Designing a nanobody against LolD

LolD is the ATP-binding subunit of a bacterial transporter that releases lipoproteins from the inner membrane. The site considered here combines helices, loops and strand residues, with hydrophobic side chains among polar and charged ones.

Target sequence: MSNPTPIVANSLCFSFGNGELQKQILFDICFSVEAGEIVFLTGPSGSGKTTLLTLIGGLRQVQEGELTVLEHSLHQATESELVSLRKQIGFIFQQHNLLPFLTAAQNVELMLEMQGLVSSNEIVSRSAEALAAVGLSDRMRHEPSGLSGGQRQRVAIARALVGNPSLILADEPTAALDSKSGRSIVDLLKKLARERGVPILMVTHDSRVLDIAERIIEMEDGRIKDSSALSKASE

Starting nanobody: EVQLVESGGGLVQPGRSLTLSCAASGFTFSLYAMGWYRQAPGKQRELVAAILDTATLYADSVKGRFTISRDNAKNSIYLQMNSLRPEDTALYYCAAQGMYPTDDIYWGQGTQVTVSS

Predicted structure:
């Protein structure tokens, strides 16, 4: 019955820089995220939210404390282990970071190419399906310069989801979207969490979608505030 | 703090080969898409080849003649340019583009490739 907890952080600390220029950003971070759980991470700019996401996503090396993500211990993890972890994670960022020299379809296909698990024909078909799911079937051959900001974000969402991730990390995924589009994206993520048991950790300030959160964790000055009293969103 | 240093350019005769190198520092190399761009006089900078992990993309004008490769242990990418043509004459730039929110796009200073008889 017990599934491993997808994210567990114990006394996690992190600093940028070295020597006299070192600046600590995260202080004694402790928390967890359960399978299928939708957790929102909130707090003022500069509170460490993005830094925490990058550590959990294996995009930055853990320095101090313990962090386990999808059963990988990230303390002293090798670069090869971090690459392997990242292939299991769907990343959705406010700055979509699409490769500008690739079409929408190619940006999505690249995720499956990096995983190396399926044939070329399956890569094409699954990427087309992922773009259809975000309403972009008619834009597959467009490069990012030929897409609106909202369309670019939907390509990035398709890219994050096409690999059937075991964890979704989202940083302000609706910030560049109008209210209707933003709600549509969040509903898609909620459906994935409930239907596939995929945990979601989302940084957002968008009050219009806070109702889907099962837990809200607030950060300030690199620390988690005790926000366990916040209720889950109504079912 | 981020540096991209190209090398390997020079003057070469048509039909010959040349290898460009780009050494990177100041960022987590494995997290960046790396690429080669070129700019001929009076023209816009254009993509030549790009690589992320093992996935590659080539401009149509260089497919079959150019090969991009990546060595994460040396934080370097390479461009093997075979069957060079006068049209390949350009200033060649190394570029790094991250896929994640903490990443910027970085450019090298370029290395000149001149193909003439």
């Amino acid at each position: 019955m017990s599934n491993p907890t997808p994210i567990v952080a114990n006394s996690l600390c992190f600093s940028f820089g070295n020597g006299e220029l070192q600046k600590q950003i995260l202080f004694d971070i402790c928390f967890s995220v359960e399978a299928g759980e939708i957790v929102f991470l909130t707090g003022p700019s500069g509170s460490g939210k993005t830094t925490l996401l990058t550590l959990i996503g294996g995009l930055r090396q853990v320095q101090e404390g313990e962090l386990t993500v999808l059963e990988h211990s990230l303390h002293q993890a090798t670069e090869s282990e971090l690459v392997s972890l990242r292939k299991q994670i769907g990343f959705i960022f406010q700055q979509h970071n699409l490769l500008p020299f690739l079409t929408a379809a190619q940006n999505v296909e690249l995720m499956l190419e990096m995983q190396g698990l399926v044939s070329s024909n399956e890569i094409v078909s699954r990427s087309a399906e992922a773009l259809a799911a975000v309403g972009l079937s008619d834009r597959m051959r467009h490069e990012p310069s030929g897409l609106s900001g909202g369309q670019r974000q939907r390509v990035a969402i398709a890219r994050a989801l096409v690999g059937n991730p075991s964890l979704i990390l989202a940083d302000e995924p609706t910030a560049a979207l109008d209210s209707k589009s933003g709600r549509s994206i969040v509903d898609l993520l909620k459906k994935l969490a409930r239907e596939r048991g995929v945990p979601i950790l989302m940084v957002t300030h968008d009050s219009r979608v806070l109702d889907i959160a099962e837990r809200i964790i607030e950060m300030e000055d690199g620390r988690i505030k005790d926000s366990s009293a916040l209720s889950k969103a109504s079912e | 703090e981020v540096q991209l240093v190209e090398s390997g350019g020079g003057l070469v005769q048509p039909g010959r080969s040349l290898t460009l190198s780009c050494a990177a520092s100041g960022f987590t190399f494995s997290l960046y898409a790396m690429g080669w761009y070129r700019q001929a006089p009076g023209k816009q900078r254009e993509l030549v080849a790009a690589i992320l992990d093992t996935a590659t993309l080539y401009a149509d004008s260089v497919k079959g003649r150019f090969t991009i490769s990546r060595d994460n242990a040396k934080n370097s990418i390479y461009l093997q340019m075979n069957s060079l043509r006068p049209e390949d004459t350009a200033l060649y730039y190394c570029a790094a583009q991250g896929m994640y929110p903490t990443d910027d796009i970085y450019w090298g200073q370029g290395t000149q490739v001149t193909v003439s008889s």

Nothing here has been made or tested, so all structures and binding outcomes are computed predictions. Numbering runs sequentially along each chain, following no antibody scheme. Each round mutates the running best, initially the starting nanobody, and only improvements are carried forward.

Round 1. Is S30->M, in CDR1, likely to make the binder stickier?

Prediction: No, likely less sticky. The serine lies against target E79 and hydrogen-bonds to it. Methionine lacks the hydroxyl, which may explain the loss, but the variant cannot be placed reliably on the target.

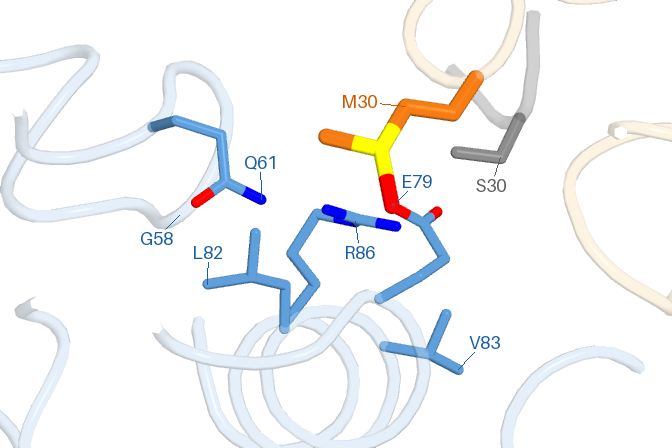
S30->M near target E79, V83 and R86, with the old side chain gray, the new one orange and target residues blue. Each close-up shows one of several predicted models, with close polar atoms joined by dashes; the text goes by what most predictions agree on, which may be fewer bonds.

Round 2. True or false: with M99->F and Y100->M in CDR3, the binder no longer binds as well as the running best?

Prediction: True, it binds less well. Binder M99 rests on target R159, and Y100 on target L59, F91 and F93. The variant's pose is uncertain, and neither mutation can be blamed alone.

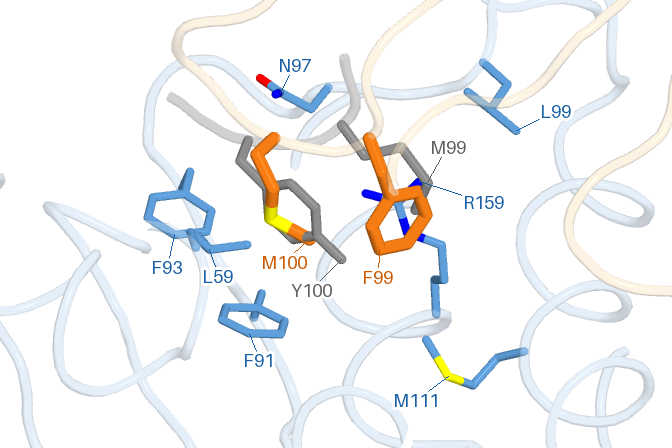
M99->F and Y100->M near target L59, F91, F93 and R159.

Round 3. What binding outcome should we expect from T28->K in CDR1?

Prediction: Likely comparable to the running best. Threonine only grazes target E79, whereas lysine forms a salt bridge with it. Meanwhile, binder S30 loses its packing on E79, as does A55 on target L110, perhaps cancelling the gain.

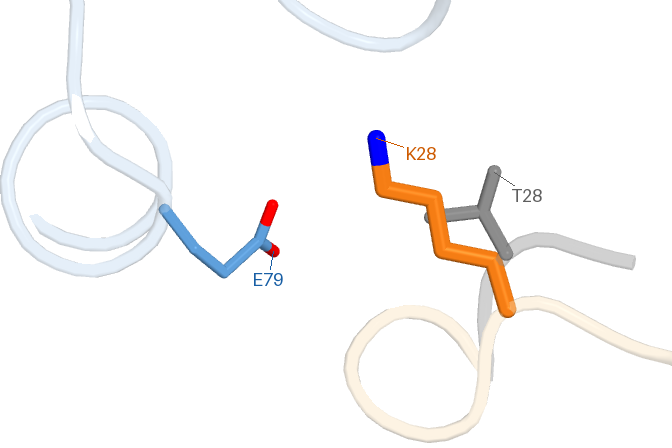
T28->K beside target E79.

Round 4. What does D53->Y, in CDR2, do to the strength of the complex?

Prediction: Nothing notable. Tyrosine gives up aspartate's salt bridge to target K87, keeps contact with M114 and reaches E113. The binder shifts, gaining CDR3 contacts with target L110 and R86, while its S30 leaves E79 and its L52 leaves M114. The exchange appears roughly even.

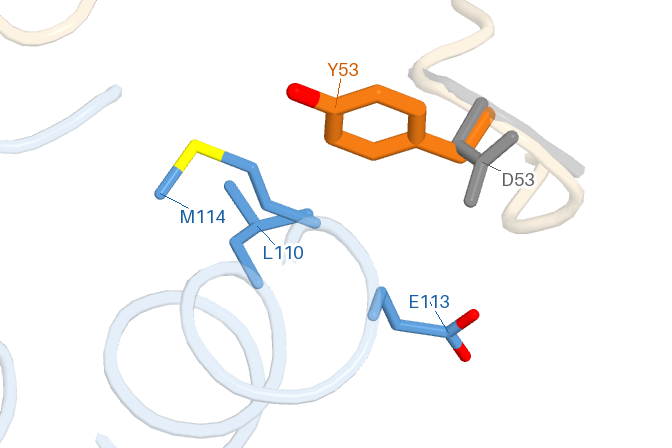
D53->Y near target L110, E113 and M114, with the old binder overlaid on the new pose.

Round 5. Where do L31->V in CDR1 and Q97->D in CDR3 together belong: stronger binder, weaker binder or no change?

Prediction: Weaker binder. L31 touches target L59 and R86, while Q97 lies against target L99 and P100 and hydrogen-bonds to the backbone of L98. The shorter replacements may fall short of these partners, though no dependable pose confirms it.

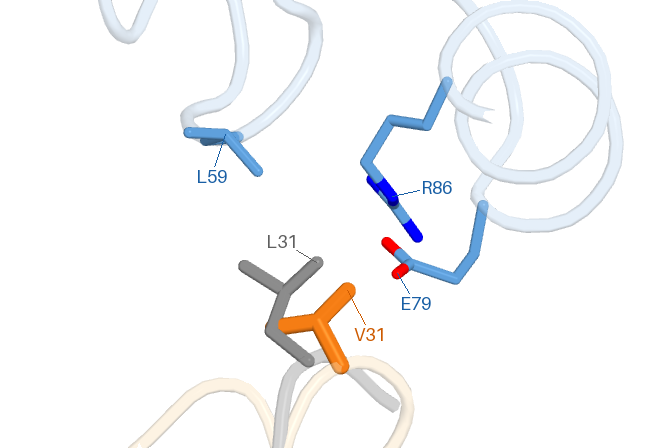
L31->V near target L59, E79 and R86, with the variant overlaid on the earlier pose.

Round 6. Is M99->Y likely to make the binder stickier?

Prediction: No, likely unchanged. Tyrosine keeps the contact with target R159, its backbone hydrogen-bonds to target N97, and binder L57 reaches target L110. So a ring fits here, hinting that Y100->M is the costlier mutation in round 2.

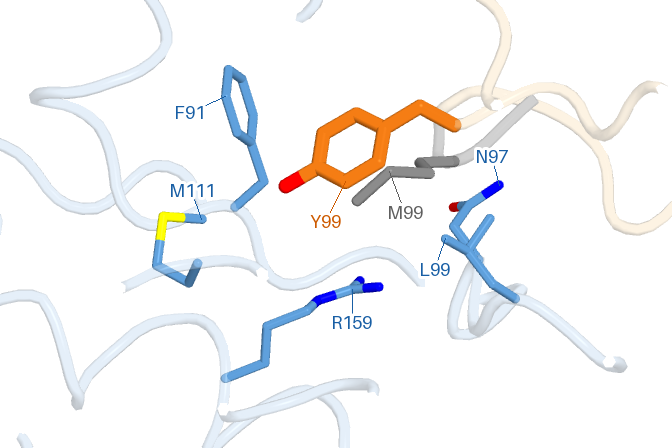
M99->Y near target N97 and R159.

Round 7. True or false: with G98->D and M99->P in CDR3, binding falls below the running best?

Prediction: True, it binds less well. The backbone of G98 hydrogen-bonds to target N97, and M99 meets target R159. Losing glycine's flexibility while adding a rigid proline could distort the loop, but the new contacts remain unresolved.

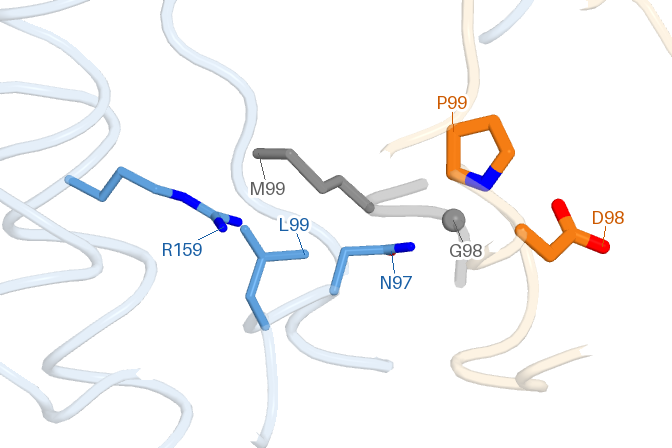
G98->D and M99->P near target N97, L99 and R159.

Round 8. What outcome should we expect from Y100->H?

Prediction: Likely impaired binding, with no trustworthy pose. This single mutation isolates the tyrosine's importance. Histidine is smaller and more polar, so it plausibly covers the hydrophobic patch of target L59, F91 and F93 less well.

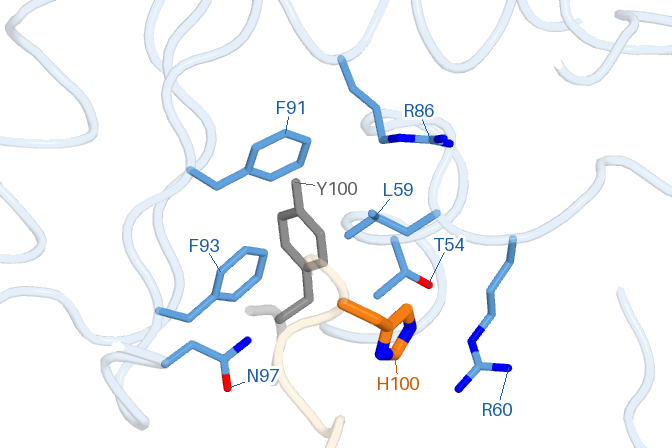
Y100->H near target L59, F91 and F93.

Round 9. What does D103->N, in CDR3, do to the strength of the complex?

Prediction: Strengthens it greatly, giving a new running best. Aspartate hardly reaches target N97, but asparagine settles against it. Binder P101 also gains a backbone hydrogen bond to N97 and contact with target T54. Since size scarcely changes, the benefit probably comes from removing the charge or adding a hydrogen-bond donor.

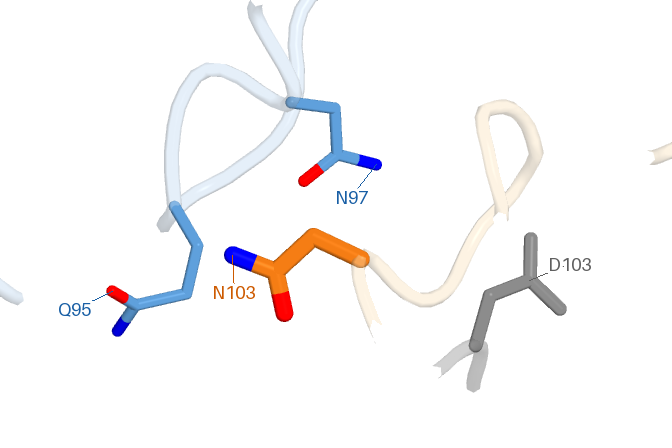
D103->N near target Q95 and N97, with the old binder overlaid on the new pose.

Round 10. Which bin takes S30->T in CDR1 with L57->I in CDR2: stronger binder, weaker binder or no change?

Prediction: Stronger binder, and both mutations are kept. Threonine preserves the hydrogen bonds that serine now makes to target E79 and R86, and adds packing on V83, presumably through its extra methyl group. Isoleucine retains target L102 and adds L110. Either or both could supply the gain.

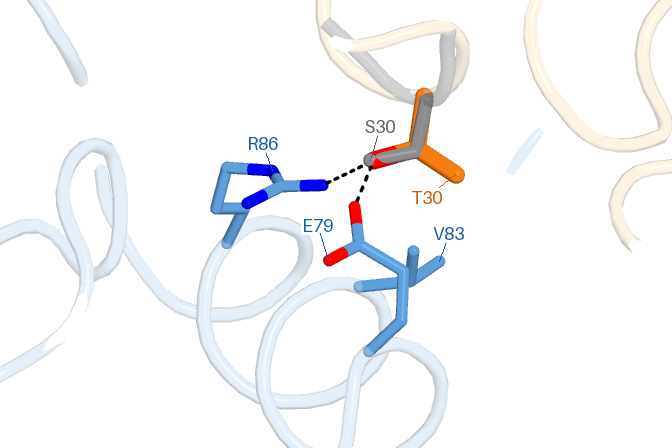
S30->T near target E79, V83 and R86.

Round 11. Are T56->K in CDR2 and T102->I in CDR3 likely to make the binder stickier?

Prediction: No, likely less sticky. Position 56 only brushes target E113 with either side chain. Binder positions 101 and 102 both lose backbone hydrogen bonds to target N97, which suggests trouble in CDR3 without isolating the cause.

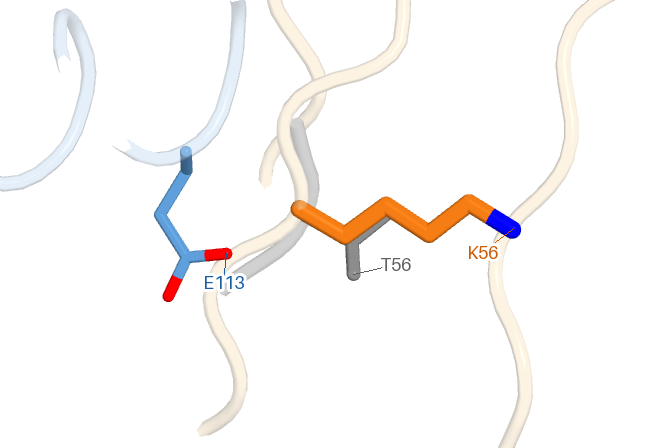
T56->K beside target E113.

Round 12. True or false: with M99->D and Y100->W, the binder no longer matches the running best?

Prediction: True, it binds far less well. M99 now rests on target L99, its backbone bonded to target N97, while Y100 still covers its hydrophobic patch. A charge beside leucine or an oversized ring could be responsible, but without a credible pose we cannot tell.

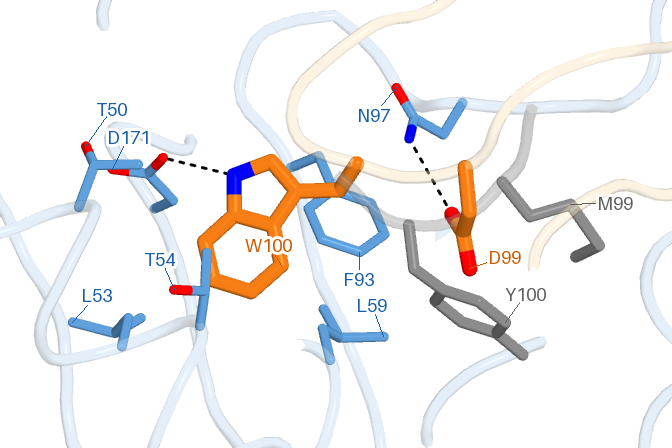
M99->D and Y100->W near target L59, F93 and N97.

Round 13. What outcome should we expect from L52->I in CDR2 with Y100->R?

Prediction: Likely much impaired binding. Isoleucine keeps leucine's contacts with target L110 and M114. Arginine gains a backbone hydrogen bond to target N97, but abandons L59, F91 and F93 and brings its positive charge near target R60. Lost packing and repulsion are plausible causes, although other contacts also rearrange and L52->I may contribute.

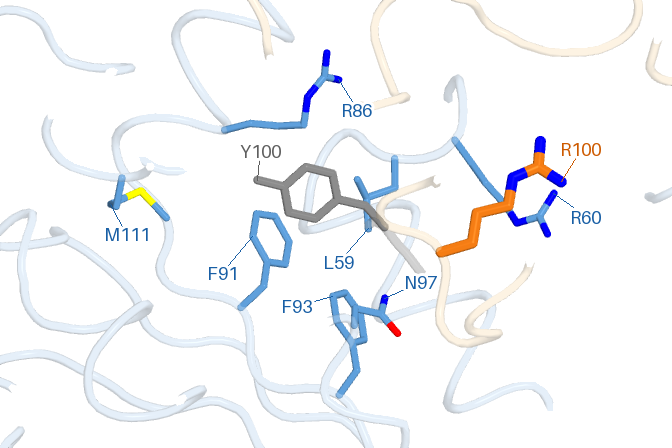
Y100->R near target L59, R60, F91 and F93.

Round 14. What do L31->S and N103->T do to the strength of the complex?

Prediction: Weaken it greatly. Serine loses leucine's hold on target L59 and R86, and threonine only skims target N97. Among other shifts, binder Y100 leaves target F91 and P101 leaves target F93. New contacts, including a hydrogen bond from Y100 to target D171, apparently cannot compensate.

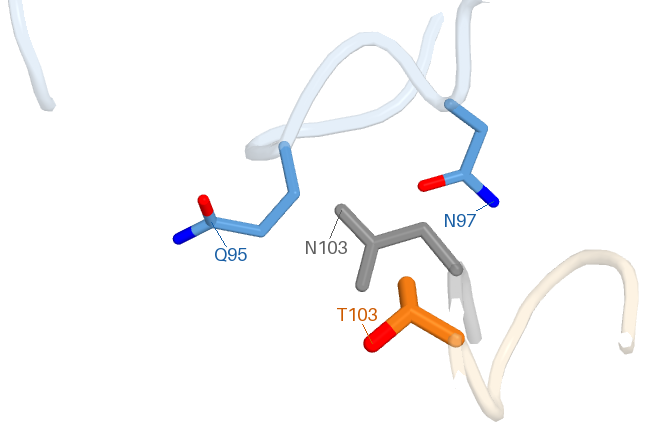
N103->T near target Q95 and N97.

Round 15. Where does N103->I belong: stronger binder, weaker binder or no change?

Prediction: Weaker binder. Isoleucine still meets target N97 and adds Q95, so the contacts alone do not explain the loss. These polar neighbours may simply prefer an amide to a hydrocarbon.

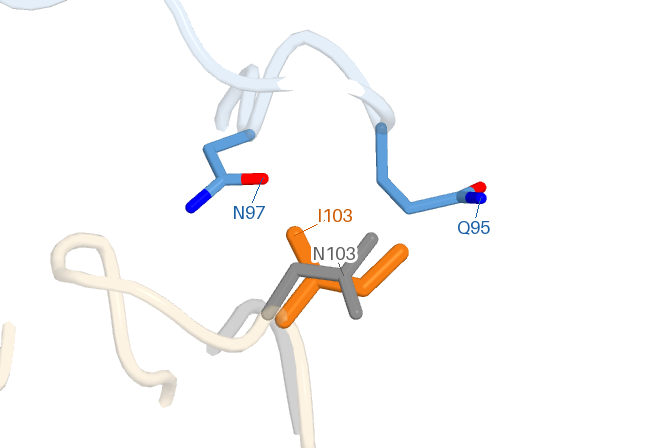
N103->I near target Q95 and N97.

Round 16. Are A55->G in CDR2 and P101->Q in CDR3 likely to make the binder stickier?

Prediction: Yes, likely stickier, and both are kept. Glycine largely gives up alanine's packing on target L110, E113 and M114. Glutamine retains target T54 and L59 but loses F93, and both it and binder M99 lose backbone bonds to target N97. In return, binder L47, I57 and Y100 reach target L102, Q106 and R86, respectively. More flexible loops may settle better, but the contacts give no clear explanation.

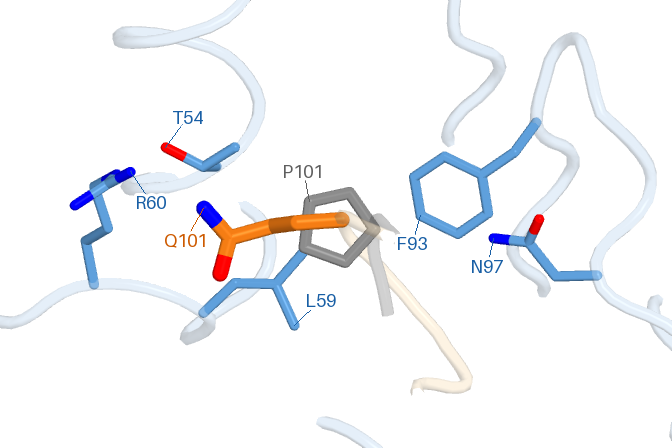
P101->Q near target T54, L59, F93 and N97.

The best design overall carries S30->T, A55->G, L57->I, P101->Q and D103->N, and is predicted to bind far better than the start, with a confidently modelled interface.

Final sequence: EVQLVESGGGLVQPGRSLTLSCAASGFTFTLYAMGWYRQAPGKQRELVAAILDTGTIYADSVKGRFTISRDNAKNSIYLQMNSLRPEDTALYYCAAQGMYQTNDIYWGQGTQVTVSS

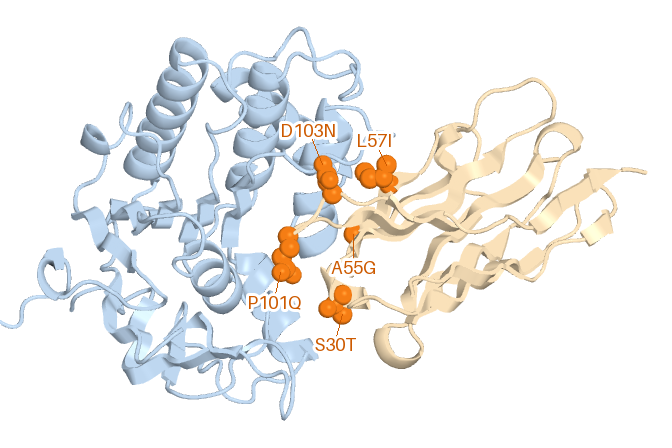
The final complex, with the target pale blue, the binder pale orange and side chains that differ from the start as orange spheres.

What, then, does LolD want from a binder? In CDR3, the predictions favor tyrosine at 100, covering target L59, F91 and F93, and the neutral amide of asparagine at 103, against target N97. Position 99 accepts methionine or tyrosine.

In CDR1, they favor threonine at 30, bonding to target E79 and R86, and leucine at 31, reaching L59 and R86. They also favor isoleucine at 57, against target L110, and glycine at 55 together with glutamine at 101, though all these preferences rest on paired mutations. Binder L52 and D53 on target M114, Q97 along target L98 to P100, and framework Y37 and W107 on target F101 further support the modelled interface.

The predictions argue against histidine at 100, aspartate or isoleucine at 103, and methionine at 30. Pairs that replace Y100, shorten L31, or combine G98->D with M99->P or T56->K with T102->I also fare worse. Above all, they favor judging the whole interface, since an added salt bridge or extra packing does not by itself improve predicted binding.